The target is an HxlR family transcriptional regulator from an unclassified Paraburkholderia, and the sequence here may be just one domain of it.

Target sequence: MDHTTLMVTEPNRHPKTSYTGTTSERDTFARDVLERVTSKWPLKVLQVVAETDQPLRFSRVHEQVDGISQKMLSQTLRMLEKEGLVTRTVFAQIPPRVEYEATKLGRDLLGEIVPVCRWIAARESAFVAARATFSCPTKPSES

The starting design, a 74-residue minibinder: MRAEKKKKIFLSALEELKELAKEAGVYITDVSDFDPDEGWAAISFGRDDYEDDVVFIEEEILEFIKALKEYLNS

A model of the two together, with the target as the first chain:
């Protein structure tokens, strides 16, 4: 399997934590990034910015994400920039021009996330049916 | 205290930008979101071939002021 052979290492040596602890740390990091990127607006904004190879100005992104406020779009683009998924370039001219472009990391992450979203959406009725029939009087009382 | 001084400098820069833009024929349509502690503001502005852009960290505002002064002095 993929990384089970290794640990790699960083260099050198490893006093890596136990396998369980290392796996837990990687799961926590991945879940944190995934939660931020798949929350209400960031995935849609990243998709819009990544759909073309040409950089986009704020107003062009804004018109393509229905319902997002200007404030929320600004905060979302700033978060995507902080995560390295989008770059922001400022050109000194009159008036100034600011452009956004998806990074390779951002496009690669979309290429992994969008198929999962599509797979789920294609099976909406199965998920809805499972929830509707769920009943659990025998579940352990502690989780 | 230092945060207060930085905020005053930032607000003064925004006012200067508004005045210079007016003189240069660049209209500012909105200053819609603003965080002086992080040193940025969302500003929408345009000119003859207008485009709404939302910008800026403080350094970029100062660069725009410089560019406007050079334009007006030319």
């Amino acid at each position: 399997m993929d990384h089970t052979t290794l640990m790699v290492t960083e260099p050198n040596r490893h006093p890596k934590t136990s396998y369980t602890g290392t796996t837990s740390e990687r799961d926590t990091f991945a879940r944190d990034v995934l939660e931020r990127v798949t929350s209400k607006w960031p995935l849609k904004v990243l998709q819009v910015v990544a759909e073309t190879d040409q950089p986009l100005r704020f107003s062009r992104v804004h018109e393509q994400v229905d319902g997002i406020s200007q404030k929320m779009l600004s905060q979302t683009l700033r978060m995507l920039e902080k995560e390295g998924l989008v770059t922001r370039t400022v050109f000194a001219q009159i008036p100034p021009r600011v452009e956004y472009e998806a990074t390779k990391l951002g496009r690669d992450l979309l290429g992994e996330i969008v198929p999962v979203c599509r797979w789920i959406a294609a099976r909406e009725s199965a998920f809805v049916a499972a929830r509707a029939t769920f009943s659990c009087p025998t579940k352990p009382s502690e989780s | 205290m230092r945060a207060e001084k930085k905020k005053k400098i930032f607000l003064s820069a925004l006012e200067e930008l508004k005045e210079l833009a007016k003189e240069a024929g660049v209209y500012i349509t909105d200053v819609s979101d603003f965080d002086p502690d992080e040193g940025w503001a969302a500003i929408s502005f345009g000119r003859d071939d207008y485009e709404d852009d939302v910008v800026f960290i403080e350094e970029e505002i100062l660069e725009f002021i410089k560019a406007l002064k050079e334009y007006l002095n030319s």

The site on the target spans helices (F58, S59, Q70, S74, Q75, L77, R78, K82), strands (R88, V90, F91, V98, Y100) and loops (R57 and A92 through P96).

Each step mutates the baseline, meaning the best binder so far. Every structure and binding outcome below is computed, and none comes from a measurement.

## Step 1: A42L, E51S, D53S

The starting design has no reliably modelled position on the target. What happens when A42L enlarges a side chain on its second strand, while E51S and D53S remove two acids from its third?

Prediction: The mutant outperforms the start in silico and becomes the baseline. L42 rests against target F58, Q70 and S74, and S53 also meets F58, while S51 finds no lasting partner. Better coverage of that aromatic ring may explain the gain, though the three effects cannot be separated.

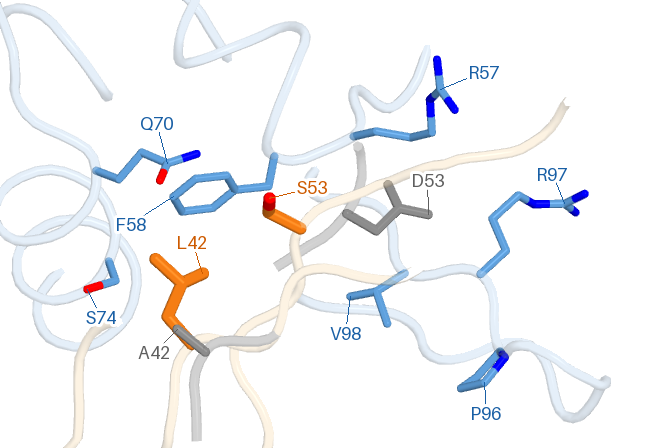
D53S and A42L near target F58, Q70 and S74, with old side chains in gray, new ones in orange and target residues in blue. The close-ups each come from a single predicted structure, whose polar contacts are dashed; only those that persist from model to model count as bonds in the text.

## Step 2: V26I, S32D, E38Q, E60L

Binder E38 forms salt bridges with target R78 and K82, as binder E60 does with target R88. In the binder's loops, V26 touches target P95 and S32 has no regular contact. How do V26I, S32D, E38Q and E60L fare together?

Prediction: They underperform in silico, and the baseline stands. The binder can no longer be placed with confidence, plausibly because three basic target residues lose their acidic partners.

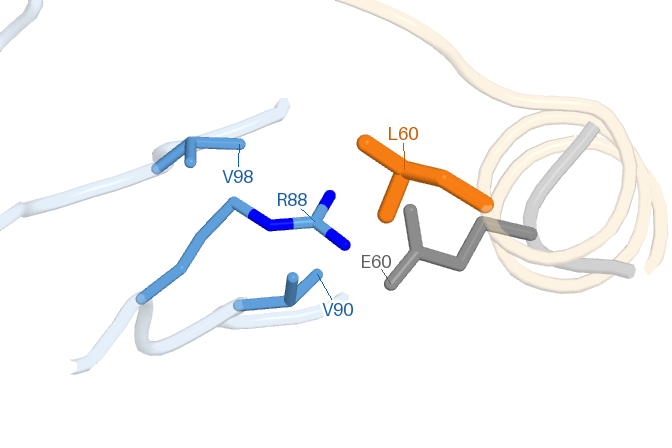
E60L beside target R88, V90 and V98.

## Step 3: V55I

V55, on the binder's third strand, touches target S74 and hydrogen-bonds through its backbone to target R88. Does the extra carbon of V55I matter?

Prediction: Computed affinity is about the same, so valine stays. Isoleucine keeps both contacts and reaches target F58 and R78, while binder W40 gains target S74. The added contacts bring no clear benefit.

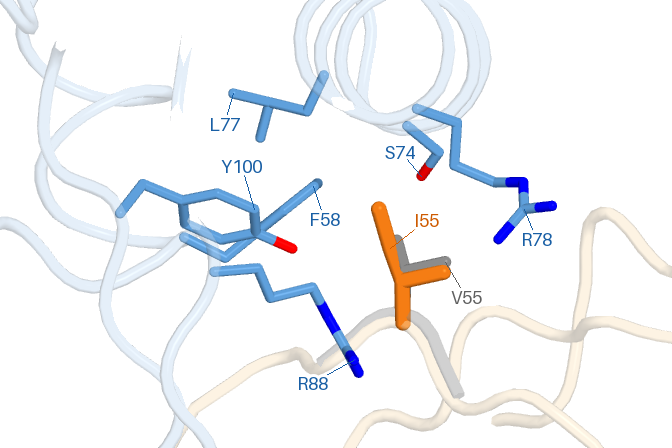
V55I among target F58, S74, R78 and R88.

## Step 4: E60D

From the binder's second helix, E60 pairs with target R88. What if E60D keeps the charge but shortens its reach?

Prediction: The mutation is expected to help, and it joins the baseline. The salt bridge survives, and binder W40, D52 and F56 gain interactions with target S74, R57 and V98, respectively. The shorter acid may let the whole binder settle closer.

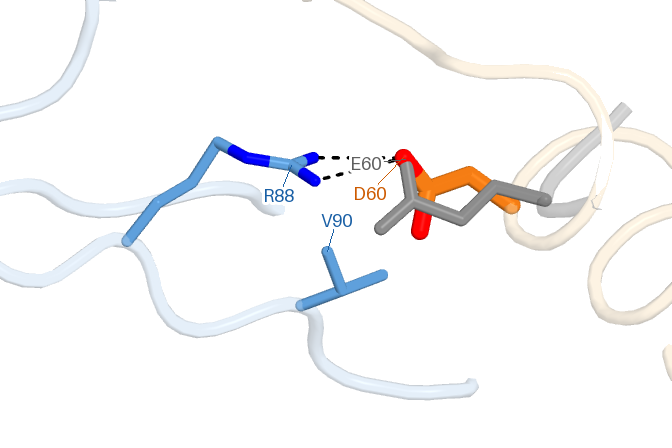
E60D next to target R88 and V90.

## Step 5: D33E, L42Q, F64K, A67L

Binder D33 touches target K71, and L42 lies against target F58 and Q70. On the binder's second helix, F64 covers target I94 and P96, while A67 grazes I94. What follows from D33E, L42Q, F64K and A67L?

Prediction: Modelled affinity is far lower, with no dependable binding arrangement, and the set is dropped. A likely cause is that polar side chains replace two hydrophobic ones facing nonpolar surface.

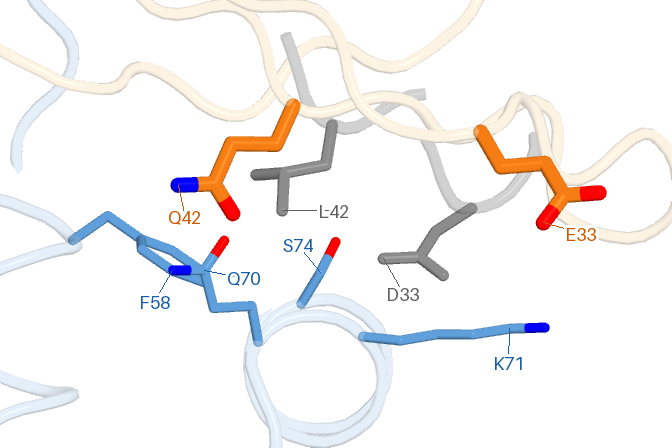
L42Q and D33E with target F58, Q70, K71 and S74.

## Step 6: L42I, D52E

Binder L42 contacts target F58 and Q70. D52, on the third strand, makes a salt bridge to target R57 and a hydrogen bond to target S59. What do L42I and D52E do, changing shape while preserving chemistry?

Prediction: The pair underperforms badly in silico and is discarded. No convincing complex emerges. Branching nearer the backbone or lengthening the acid could spoil a close fit, and either or both may be responsible.

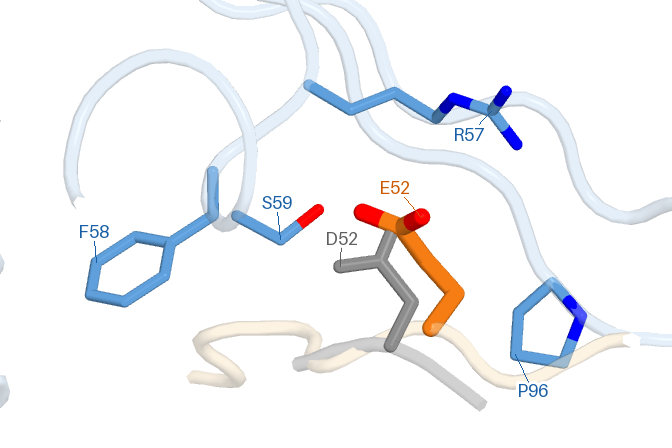
D52E near target R57, F58 and S59.

## Step 7: W40Y, D60E

W40, in a binder loop, lies across target S74, Q75 and R78, while D60 pairs with target R88. How does the design respond to W40Y and D60E?

Prediction: Its computed affinity is lower, so neither is kept. Y40 only skims the target helix, and although E60 retains the salt bridge, binder F56 loses target V98. Reversing step 4 probably contributes, leaving the smaller ring's share uncertain.

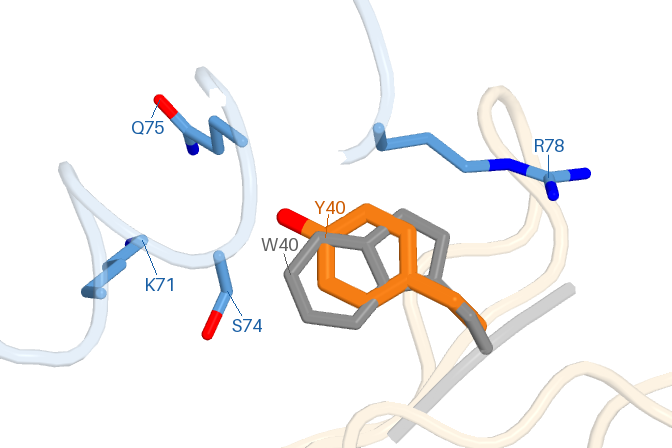
W40Y alongside target K71, S74, Q75 and R78.

## Step 8: L42T, Y50E, D52N

Target R57 receives a hydrogen bond from binder Y50 and a salt bridge from binder D52. Y50 also touches target P95, and L42 meets target F58 and Q70. Where do L42T, Y50E and D52N lead?

Prediction: They are expected to hurt, and the baseline holds. T42 touches only target S74, E50 has no stable partner, and N52 offers target R57 just a hydrogen bond. New contacts elsewhere with target I94 and Q70 apparently cannot repay the lost packing and charge pairing.

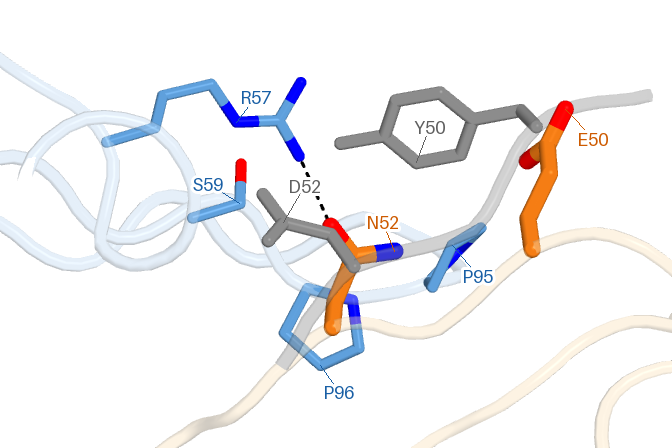
D52N and Y50E with target R57, S59 and P95.

## Step 9: S32D

Binder S32 sits in a loop with no consistent target contact. What does S32D do by itself?

Prediction: It underperforms in silico, and serine remains. D32 merely brushes target Q70, so the contacts do not explain the decline.

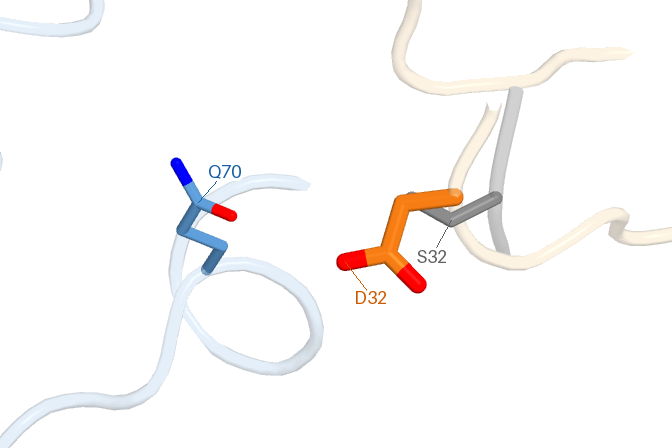
S32D near target Q70.

## Step 10: V26E, V54E

Binder V26 now lightly touches target I94 and P95, and V54, on the third strand, sits against target V98. What comes of making both acidic with V26E and V54E?

Prediction: Expected affinity falls steeply, and both valines stay. The model finds no trustworthy placement. Burying a carboxylate against nonpolar side chains strips away its water without supplying a partner, which may be the problem here.

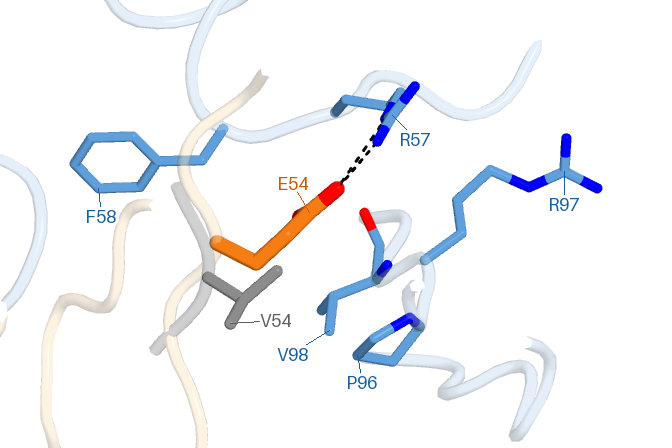
V54E with target F58, P96, R97 and V98.

## Step 11: W40Y, S53D

Binder W40 spans target S74, Q75 and R78, and S53 adjoins target F58. What happens when W40Y comes with S53D?

Prediction: The combination is expected to hurt and is set aside. Y40 again makes only glancing contact. D53 still touches target F58, but hydrogen bonds from binder Y50 to target R57 and binder D52 to target S59 disappear. The smaller ring, the restored acid or both could be at fault.

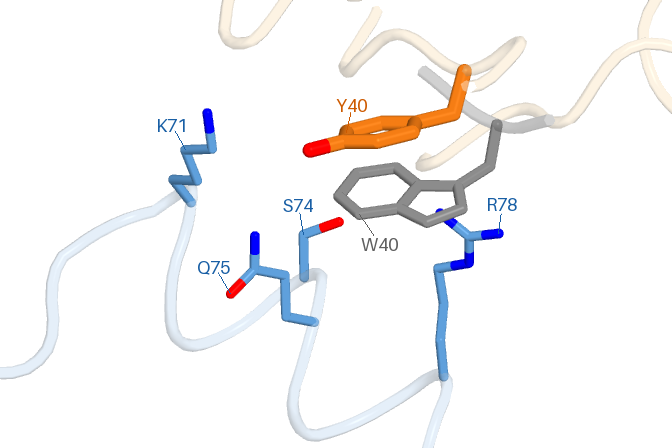
W40Y facing target K71, S74, Q75 and R78.

## Step 12: R47F, E63N

R47, on the binder's second strand, just reaches target I94 and P95. E63, on its second helix, has no persistent contact. How do R47F and E63N compare with the baseline?

Prediction: They outperform it in silico by a wide margin, and both carry forward. F47 settles against target I94 and P95, while N63 only grazes target A92. An aromatic ring probably suits this nonpolar loop better than a charged arginine, although E63N may contribute too.

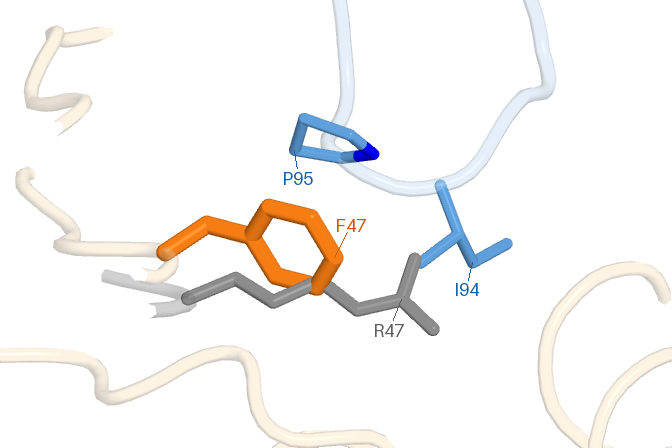
R47F beside target I94 and P95.

## Step 13: G46K, V55I, L62K, F64Q

Binder G46 and L62 lack steady partners. V55 now touches target F58, S74 and R78, with its backbone bonded to R88, and F64 covers target I94 and P96. What is the net effect of G46K, V55I, L62K and F64Q?

Prediction: Modelled affinity is higher, and all four enter the baseline. Q64 keeps target P96 and hydrogen-bonds to the backbone of target Q93. I55 preserves valine's contacts, and neither lysine engages the target consistently. The new hydrogen bond is a plausible contributor, but is never tested alone.

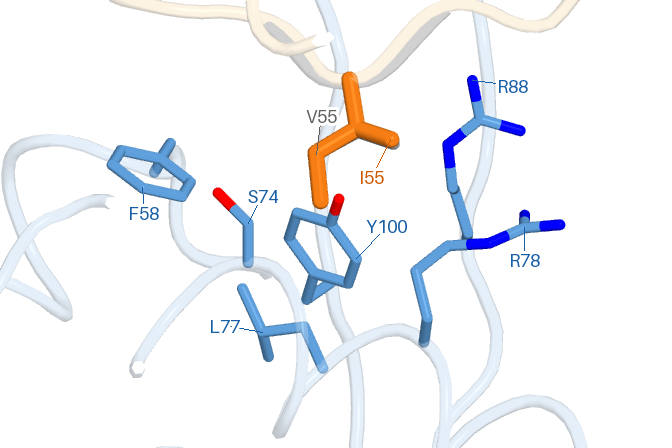
V55I with target F58, S74, R78 and R88.

## Step 14: A24I

A24, on the binder's first helix, is only just in contact with target I94. What does the larger side chain of A24I bring?

Prediction: It is expected to hurt, so alanine is retained. I24 does pack against target I94, and binder D33 gains target K71. These contacts leave the loss unexplained, though crowding is one possibility.

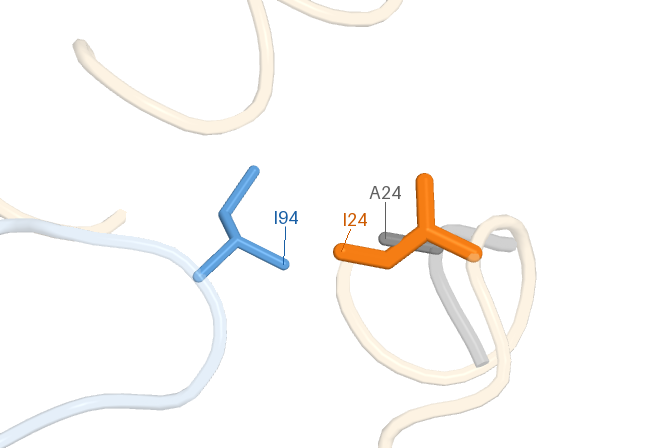
A24I next to target I94.

## Step 15: S44I, S51P, D60M, L68A

Binder S44 and S51 skim target Q70 and S59, respectively. D60 pairs with target R88 and touches V90, while binder L68 leans on target I94. How do S44I, S51P, D60M and L68A turn out?

Prediction: The mutant greatly underperforms in silico, lacks a credible docked position and is rejected. Possible causes include the missing salt bridge, reduced cover for target I94 and a proline disturbing the binder's third strand.

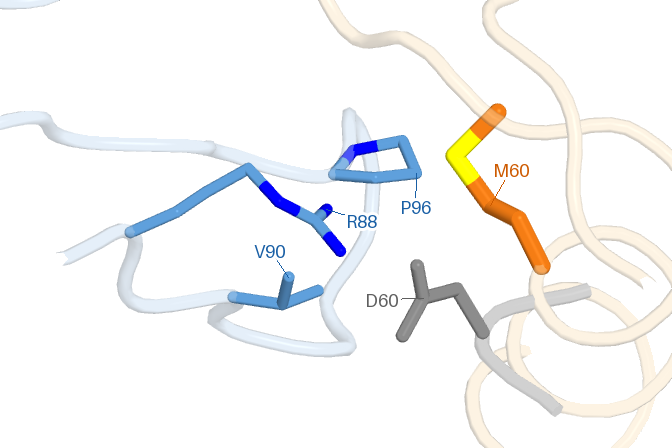
D60M near target R88, V90 and P96.

## Step 16: K5E, F45L, Q64F

Binder K5 has no regular target partner. F45, on the second strand, covers target P95 and P96, while Q64 bonds to the backbone of target Q93 and touches P96. What results from K5E, F45L and Q64F?

Prediction: Computed affinity drops, leaving the baseline unchanged. L45 reaches only target P96, F64 trades the hydrogen bond for packing against target I94, and binder F56 shifts from target V98 to P96. A poorer fit around the target loop seems likely, though no single mutation can be blamed.

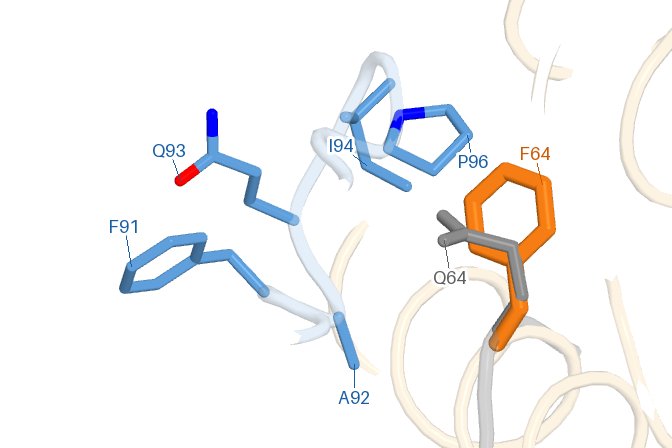
Q64F alongside target Q93, I94 and P96.

## Step 17: Y50F

Binder Y50 lies against target R57 and P95 and hydrogen-bonds to R57. What changes when Y50F removes its hydroxyl?

Prediction: The two designs are roughly level in silico, and tyrosine stays. F50 keeps both packing contacts without the hydrogen bond, suggesting that the hydroxyl adds little here.

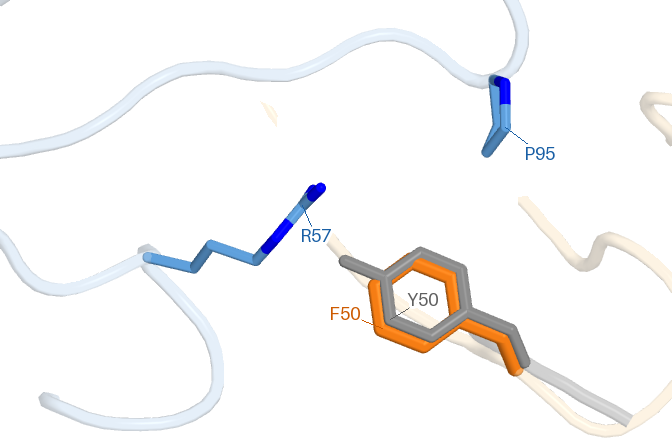
Y50F with target R57 and P95.

## Step 18: S44H, F45Y, D60S

Binder S44 brushes target Q70, F45 rests on target P95 and P96, and D60 engages target R88 and V90. What is the balance of S44H, F45Y and D60S?

Prediction: They are expected to hurt severely and are not adopted. H44 packs against target Q70, and Y45 adds a hydrogen bond to the backbone of target P96. S60, however, loses target V90 and holds R88 by a hydrogen bond alone. Losing the salt bridge may outweigh the gains, though the larger side chains could also carry a cost.

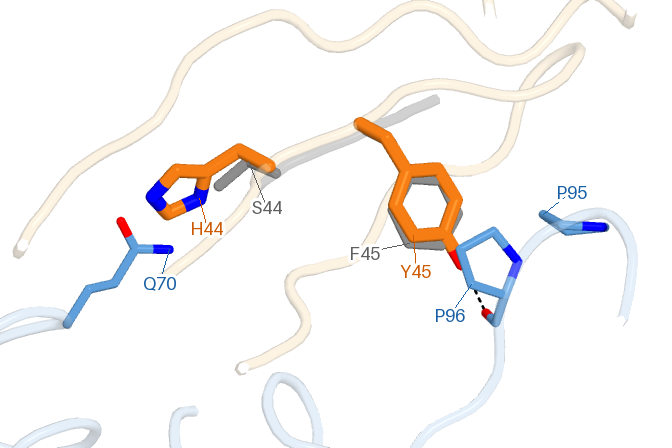
F45Y and S44H near target Q70, P95 and P96.

## What the predictions favor

The best design is the baseline from step 13, which far outperforms the start in silico and has a confidently predicted interface. It carries A42L, G46K, R47F, E51S, D53S, V55I, E60D, L62K, E63N and F64Q.

Final sequence: MRAEKKKKIFLSALEELKELAKEAGVYITDVSDFDPDEGWALISFKFDDYSDSVIFIEEDIKNQIKALKEYLNS

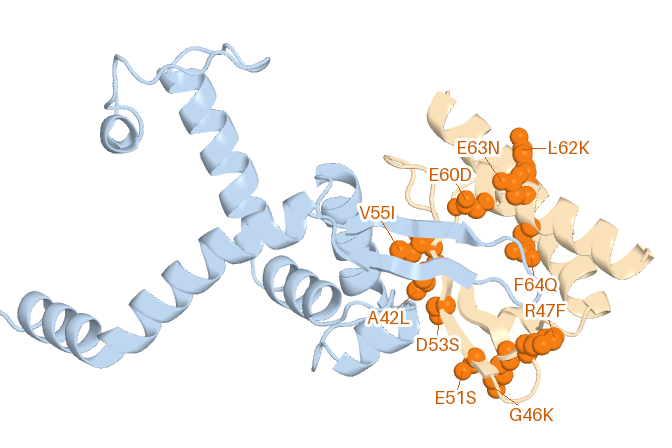
The whole final complex, with the target in pale blue, the binder in pale orange and side chains that differ from the start as orange spheres.

The predictions favor hydrophobic cover for the target's I94 to P96 loop, supplied by binder F45 and F47 with V26, L68, Y71 and either tyrosine or phenylalanine at 50. Binder Q64 adds a hydrogen bond to the neighboring target backbone. Against the target helices, the favored binder has tryptophan at 40, leucine at 42, serine at 53 and valine or isoleucine at 55, while its V54 and F56 cover target V98.

They also favor acids opposite the target's basic residues: binder E38 for target R78 and K82, D52 for target R57, and D60 for target R88. The evidence is most direct at 60, where aspartate outperforms glutamate in silico as a lone mutation.

The predictions argue against removing those acids, putting charges against the nonpolar patches, or shrinking binder W40 and F45, although these lessons come from combined mutations. S32D and A24I are each expected to hurt on their own, so an added contact is not enough reason to keep a mutation.